Side-chain replacements in a nanobody against a XylS/AraC family activator

The target is the XylS/AraC family transcriptional activator of the 4-hydroxyphenylacetate 3-monooxygenase operon, from Enterobacteriaceae.

Target sequence: MEQLPGREHTLTLLAQAVFTLLLRNAKLDDHAASGMRGELKLFQRFNMLIESHFHQHWTVPDYANELHITESRLTDICRRFANRPPKRLIFDRQLREAKRLLLFSDNAVNNIAWQLGFKDPAYFARFFNRLVGCSPSAYRAKKVPVT

Starting nanobody, numbered sequentially rather than by an antibody scheme: EVQLVESGGGVVQPGGSLRLSCAASGFMFNLDNMHWVRQAPGKGPEWVSSIDGILDTILYADSVKGRFTISRDNSKNTLYLQMNSLRPEDTALYYCARTRPDIDTFPRDLSLLDYSSQGTLVTVSS

The two are predicted to dock like this:
């Protein structure tokens, strides 16, 4: 009862179906690679736009519009190439500059906020605390000495 | 100047749907925590839903969870409340509000709201 006559035949048919699907996928590899390269170019352009506009408080829709793609497509691209939503990539760049200014300049926290495009320094303090886990002043206070 | 202007209220039968909109100006909408609040006739204000602009965290009151959906469109500075499967108990004046920018938590405490709209009436009647 455990060895049915059609069992080996069924496994052969399944193997043939899998092999056929693999051959079809191989024929589509050139199209997938071209699409992947196009999306990689969009991701690289997105990163260049972030560098140019992170202090202007562009939102995800602003970047998607500049790239001439939908927010949904930009989200998929960022998930694929960075494993992160586009909003987090934008925020990460703003945070990197904030941390740099806090650790390597004597600029007042309010001036750093304005330099990064926050019209009200309270928004910067909340933004920083929510993403870093401490206030900008506390972050500066724990800094390592710079030679 | 901070302004919040809501629309979309009206009369609907039980089981119906409405979509409320709240147009915002005069502040950094994309970074703010935004809220929907309602006040039924003869009752105090009741928090309905909130959305965090930084972390995208969304919260709902238990009474509306699964029926209401909060969303925001940062390109239009507009907050939305999609209300489905409406019940007579949902009859209320609905308004949107924001948290003061110096608040670093995601509060449901209505005393922490600094600006609110005037409200739009939603009536659910059979």

Every structure and binding outcome here comes from prediction, and none has been measured.

Trial 1. Changing the binder's Met28 to Arg gives a variant that ranks worse than the start. Neither design can be placed reliably on the target, so there are no contacts to explain the difference. The start remains the current lead.

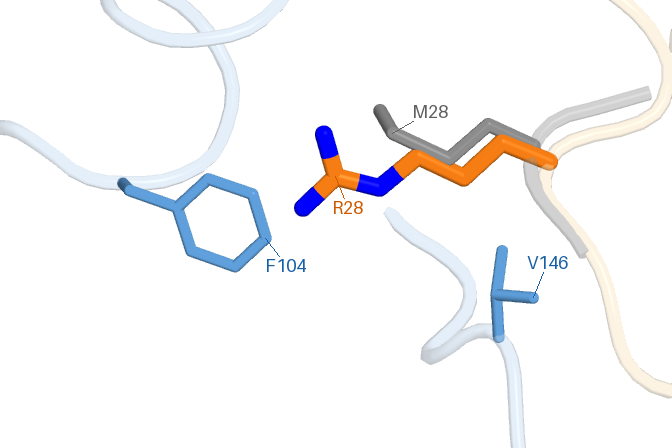
Met28 to Arg with target Phe104 and Val146, showing the old side chain in gray, the new one in orange and target residues in blue. These views use one predicted model apiece and draw its polar contacts as dashes; some don't hold up in repeat predictions, and the text doesn't count them.

Trial 2. With Asn33 to Glu, predicted affinity increases sharply. The nanobody now has a well-defined pose, in which Glu33 forms a salt bridge with the target's Arg130. Pairing a carboxylate with that positive side chain probably supplies an anchor that the neutral amide cannot. This variant becomes the current lead.

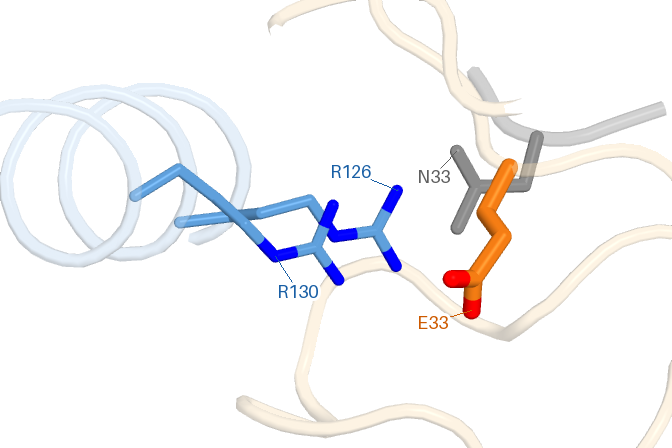
Asn33 to Glu, shown with target Arg126 and Arg130.

Trial 3. Asp56 to Leu brings a large predicted loss. Asp56 makes a salt bridge with the target's Lys87, while the leucine variant has no dependable pose. Leucine is similarly branched but uncharged, which suggests that the charge pair matters. Asp56 stays.

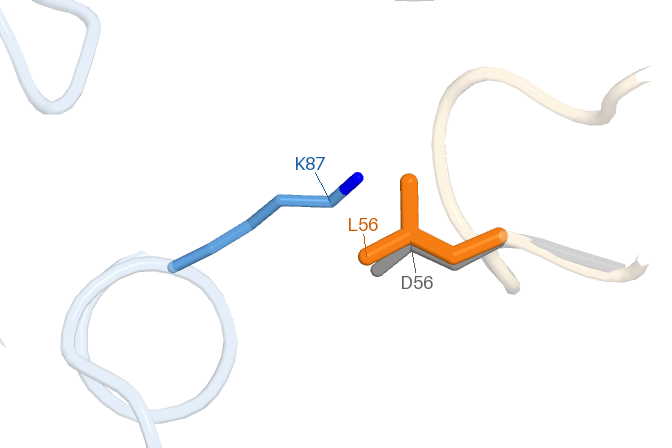
Asp56 to Leu, shown with target Lys87.

Trial 4. The Phe27 to Met variant is expected to be a stronger binder than the current lead. Both side chains only graze the target's Tyr123, so the contacts do not account for the gain. Met27 is carried forward alongside Glu33.

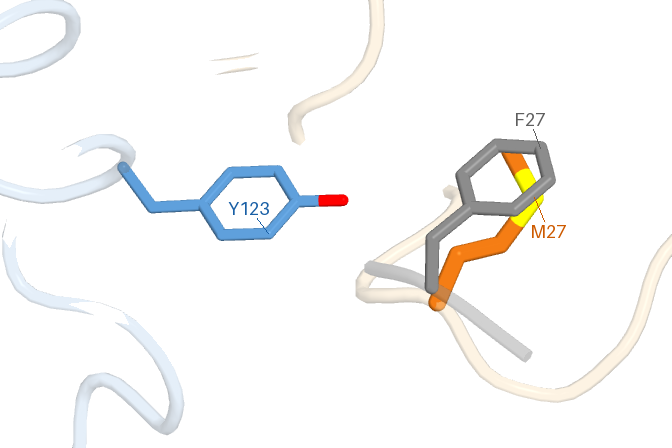
Phe27 to Met, shown with target Tyr123.

Trial 5. Glu33 to Asp ranks worse. Asp33 keeps the salt bridge to the target's Arg130 and adds one to Arg126. Elsewhere, however, the binder's Met28 loses its backbone hydrogen bond to target Tyr123, and the binder's Pro101 comes away from target Ala122. The shorter acid may shift the nanobody as it reaches for the arginines, costing more than the extra bridge returns. Glu33 is kept.

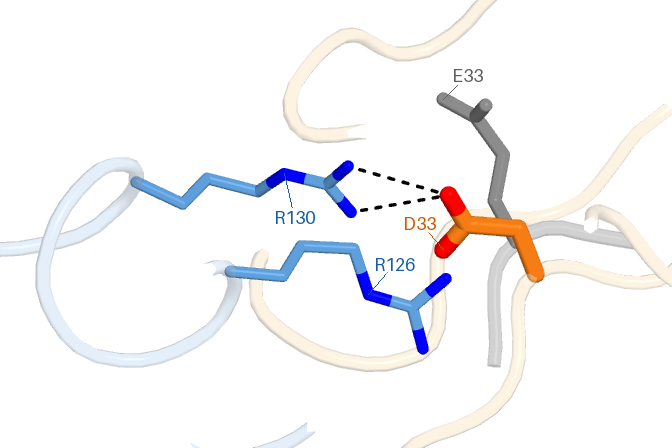
Glu33 to Asp, shown with target Arg126 and Arg130.

Trial 6. For Met28 to Asn, predicted affinity decreases steeply. Methionine lies against the target's His57, Phe118, Lys119 and Tyr123, whereas asparagine retains only the packing and backbone hydrogen bond with Tyr123. A short polar amide seems unable to cover the largely aromatic patch that a long, flexible, nonpolar chain spans. The current lead is unchanged.

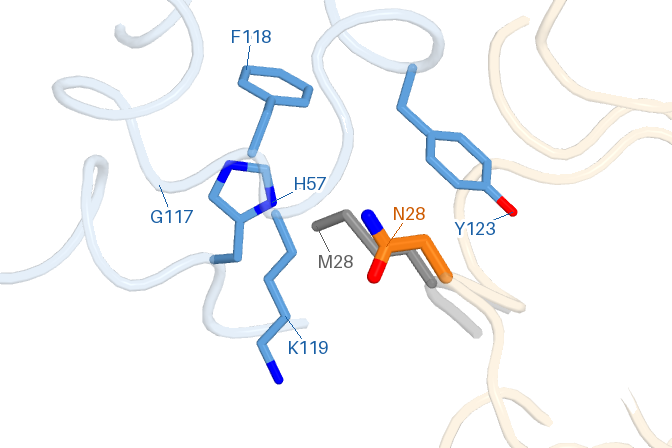
Met28 to Asn, shown with target His57, Gly117, Phe118, Lys119 and Tyr123.

Trial 7. Ile54 to Asp is expected to make a much weaker binder. Isoleucine nestles against Arg126, Phe127, Arg130 and Leu131 on a target helix, and with aspartate the nanobody's placement becomes uncertain. Despite the nearby arginines, this spot probably calls for a nonpolar group to meet the phenylalanine and leucine. Ile54 stays.

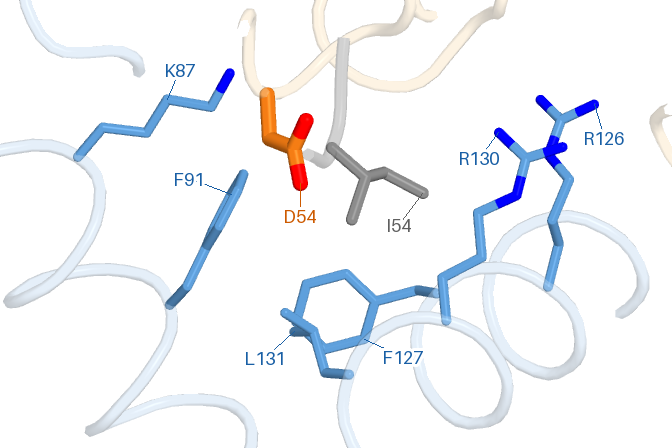
Ile54 to Asp, shown with target Lys87, Phe91, Arg126, Phe127, Arg130 and Leu131.

Trial 8. Ile54 to Leu ranks far worse than the current lead. Isoleucine's fit against the target helix gives way to a complex that cannot be modelled with confidence. Leucine has the same size and similar hydrophobicity but branches one carbon farther out, so shape appears to matter too. The replacement is dropped.

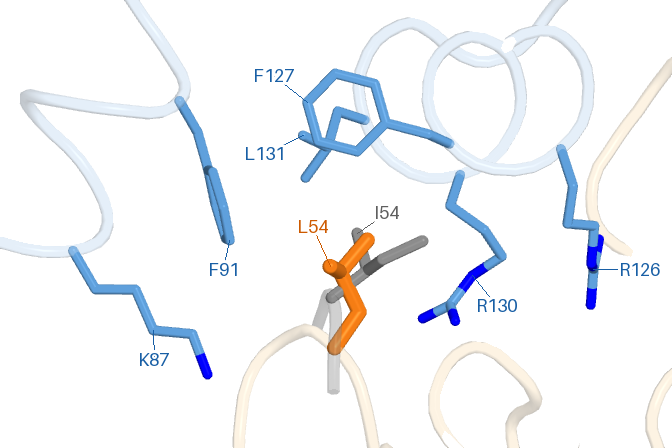
Ile54 to Leu, shown with target Lys87, Phe91, Arg126, Phe127, Arg130 and Leu131.

Trial 9. Thr99 to Phe results in a predicted loss. Thr99 has a backbone hydrogen bond to the target's Arg126, which phenylalanine merely brushes. The binder's Asp104 gains packing against that arginine but loses its backbone hydrogen bond to target Arg130, and the binder's Pro101 leaves target Ala122. The bulky ring may be reshaping the nanobody's long third binding loop. Thr99 is retained.

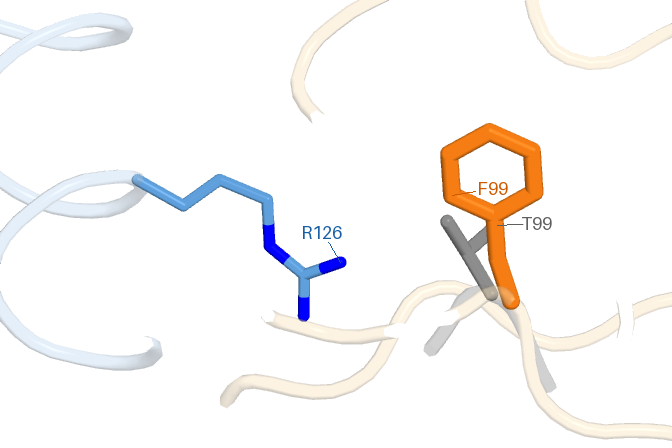
Thr99 to Phe, shown with target Arg126.

Trial 10. Asn30 to His results in a predicted gain. Asparagine rests only on the target's Thr59. Histidine keeps that contact and also packs against and hydrogen bonds to the target's His57. Its ring offers both a flat surface and polar nitrogens, which plausibly suits this polar target loop. His30 joins Met27 and Glu33 in the current lead.

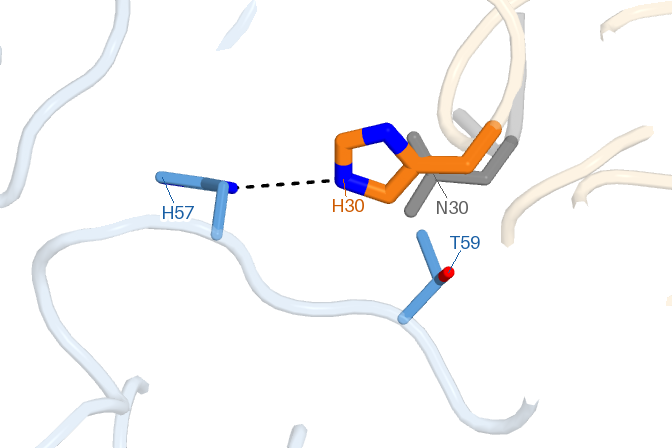
Asn30 to His, shown with target His57 and Thr59.

Trial 11. Changing the binder's Asp104 to Leu greatly decreases predicted affinity. Aspartate sits against the target's Asn129, hydrogen bonds to it, and has a backbone hydrogen bond to target Arg130. The leucine variant finds no convincing pose, possibly because its side chain cannot accept a hydrogen bond. Asp104 stays.

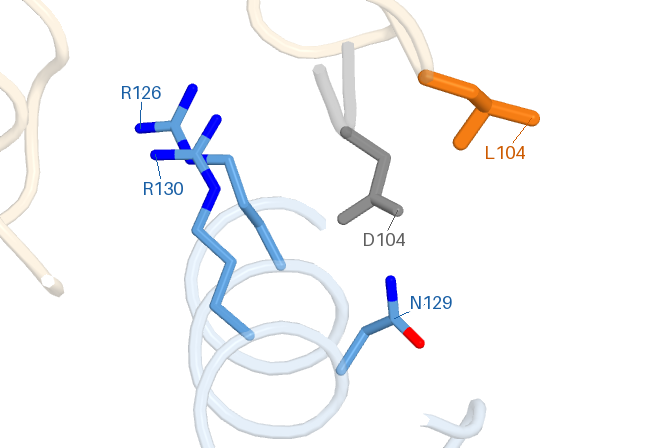
Asp104 to Leu, shown with target Arg126, Asn129 and Arg130.

Trial 12. The Asp52 to Tyr variant ranks far worse. Like Glu33, the binder's Asp52 forms a salt bridge with the target's Arg130, and with tyrosine no reliable binding mode emerges. The lost charge, the added bulk or both could be responsible. The current lead keeps Asp52.

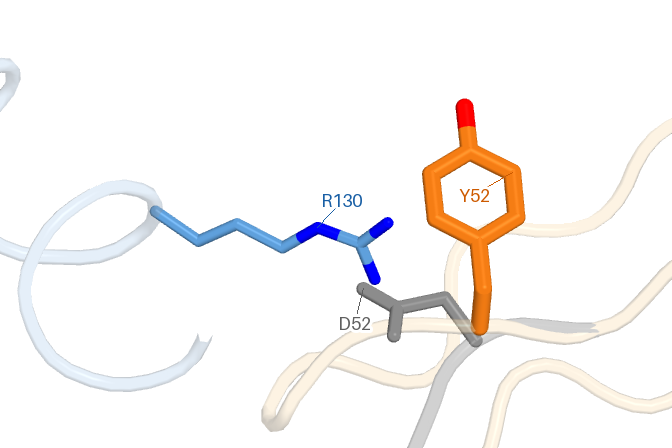
Asp52 to Tyr, shown with target Arg130.

Trial 13. With Leu31 to Ile, the nanobody is expected to be a weaker binder. Leucine fits into an aromatic cluster formed by the target's Phe91, Phe118, Tyr123 and Phe127. Isoleucine no longer reaches Phe127, and the backbone hydrogen bonds from this position to target Arg126 and from binder Asp104 to target Arg130 disappear. Branching next to the backbone likely seats the residue less well, and Leu31 is kept.

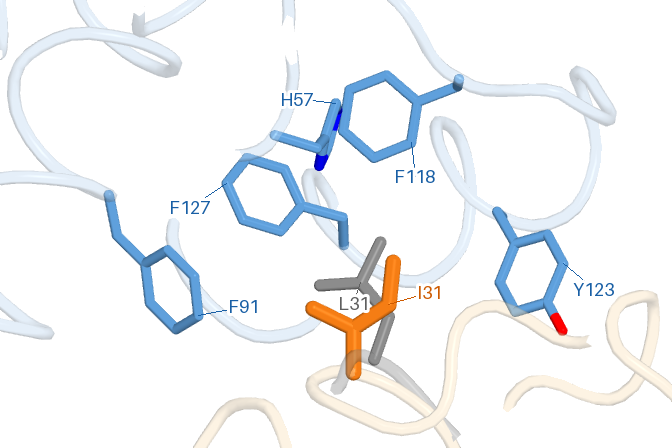
Leu31 to Ile, shown with target His57, Phe91, Phe118, Tyr123 and Phe127.

Trial 14. Met28 to Asn, this time with His30 present, again gives a large predicted loss. Asparagine touches the target's Lys119 and Tyr123 but lacks methionine's contacts with His57 and Phe118, as well as the backbone hydrogen bond to Tyr123. The binder's His30 apparently cannot make up for that, even though it also contacts target His57. Met28 stays.

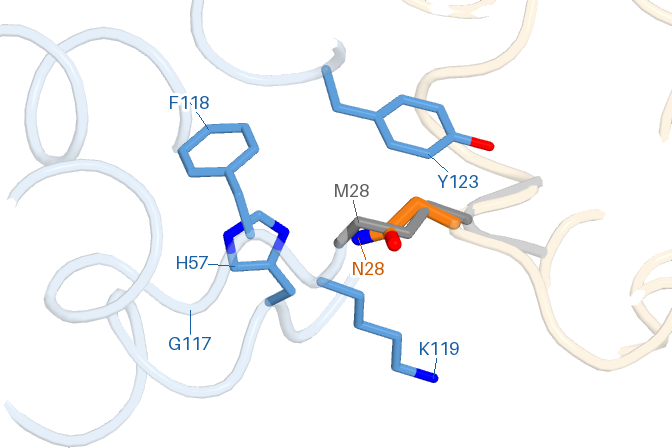
Met28 to Asn, shown with target His57, Gly117, Phe118, Lys119 and Tyr123.

Trial 15. After Ile54 to Glu, predicted affinity decreases sharply. Where isoleucine packs against the target helix, glutamate leaves the pose unresolved. Its extra reach over aspartate offers no rescue, consistent with charge being unwelcome beside the target's Phe127 and Leu131. The current lead is unchanged.

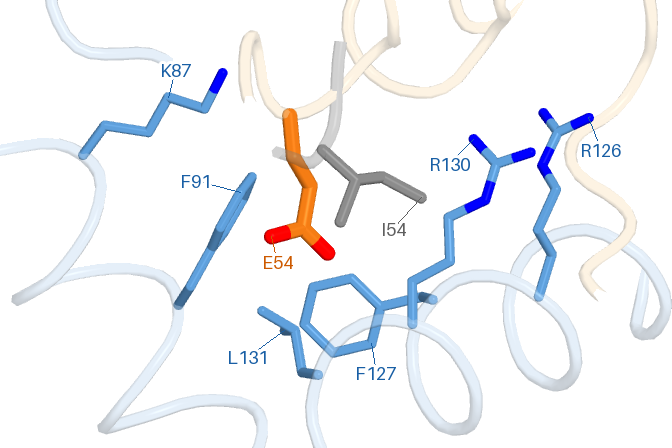
Ile54 to Glu, shown with target Lys87, Phe91, Arg126, Phe127, Arg130 and Leu131.

Trial 16. Ile54 to Trp ranks far worse. No trustworthy pose takes the place of isoleucine's packing on the target helix. The indole is largely nonpolar but may be too big for a site where even leucine fares poorly. Ile54 is retained.

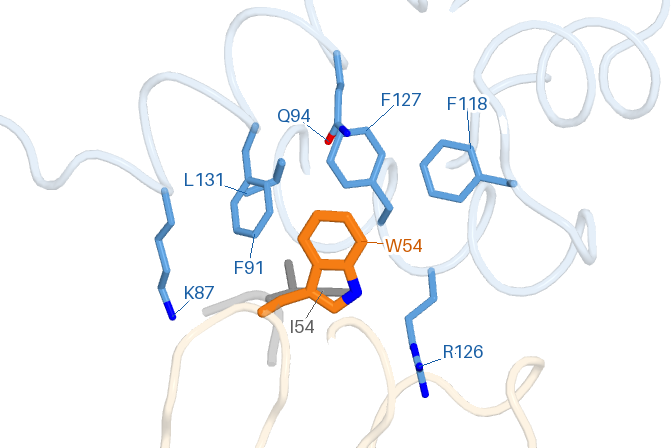
Ile54 to Trp, shown with target Lys87, Phe91, Gln94, Phe118, Arg126, Phe127 and Leu131.

The best design overall is the one from trial 10, which combines Phe27 to Met, Asn30 to His and Asn33 to Glu. It ranks far better than the start and has a confidently predicted interface.

Final sequence: EVQLVESGGGVVQPGGSLRLSCAASGMMFHLDEMHWVRQAPGKGPEWVSSIDGILDTILYADSVKGRFTISRDNSKNTLYLQMNSLRPEDTALYYCARTRPDIDTFPRDLSLLDYSSQGTLVTVSS

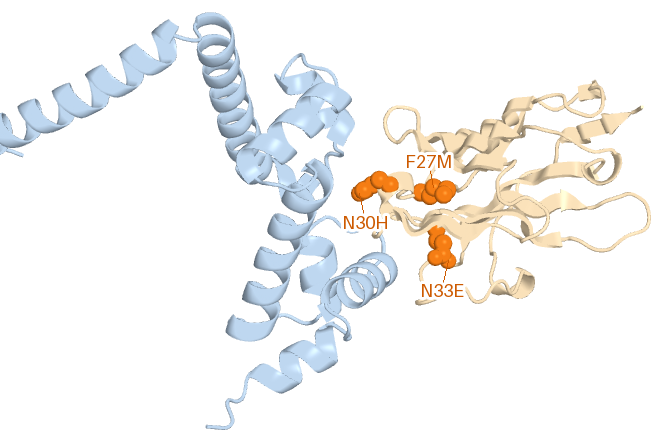
The whole final complex, with the target in pale blue, the binder in pale orange and the side chains that differ from the start as orange spheres.

Against this target, the predictions favor well-placed acids around closely fitted nonpolar side chains. The binder's Glu33 and Asp52 pair with target Arg130, its Asp56 pairs with target Lys87, and its Asp104 hydrogen bonds to target Asn129. At position 33, glutamate is preferred to both asparagine and aspartate. The binder's Asp32 also bridges to target Arg126, although no trial tests it.

For packing, the favored binder has a long, flexible methionine at 28, leucine at 31 in the target's aromatic cluster, and isoleucine at 54 against the helix bearing Phe127 and Leu131. Histidine at 30 extends the interface along the target loop containing His57. Methionine is preferred to phenylalanine at 27, for reasons the contacts leave open.

The predictions argue against trading the acids at 52, 56 or 104 for hydrophobic residues, putting a short polar side chain at 28, placing an acid at 54, or adding a large ring at 54 or 99. Even exchanging leucine and isoleucine carries a predicted cost, a clear one at position 31 and a large one at 54.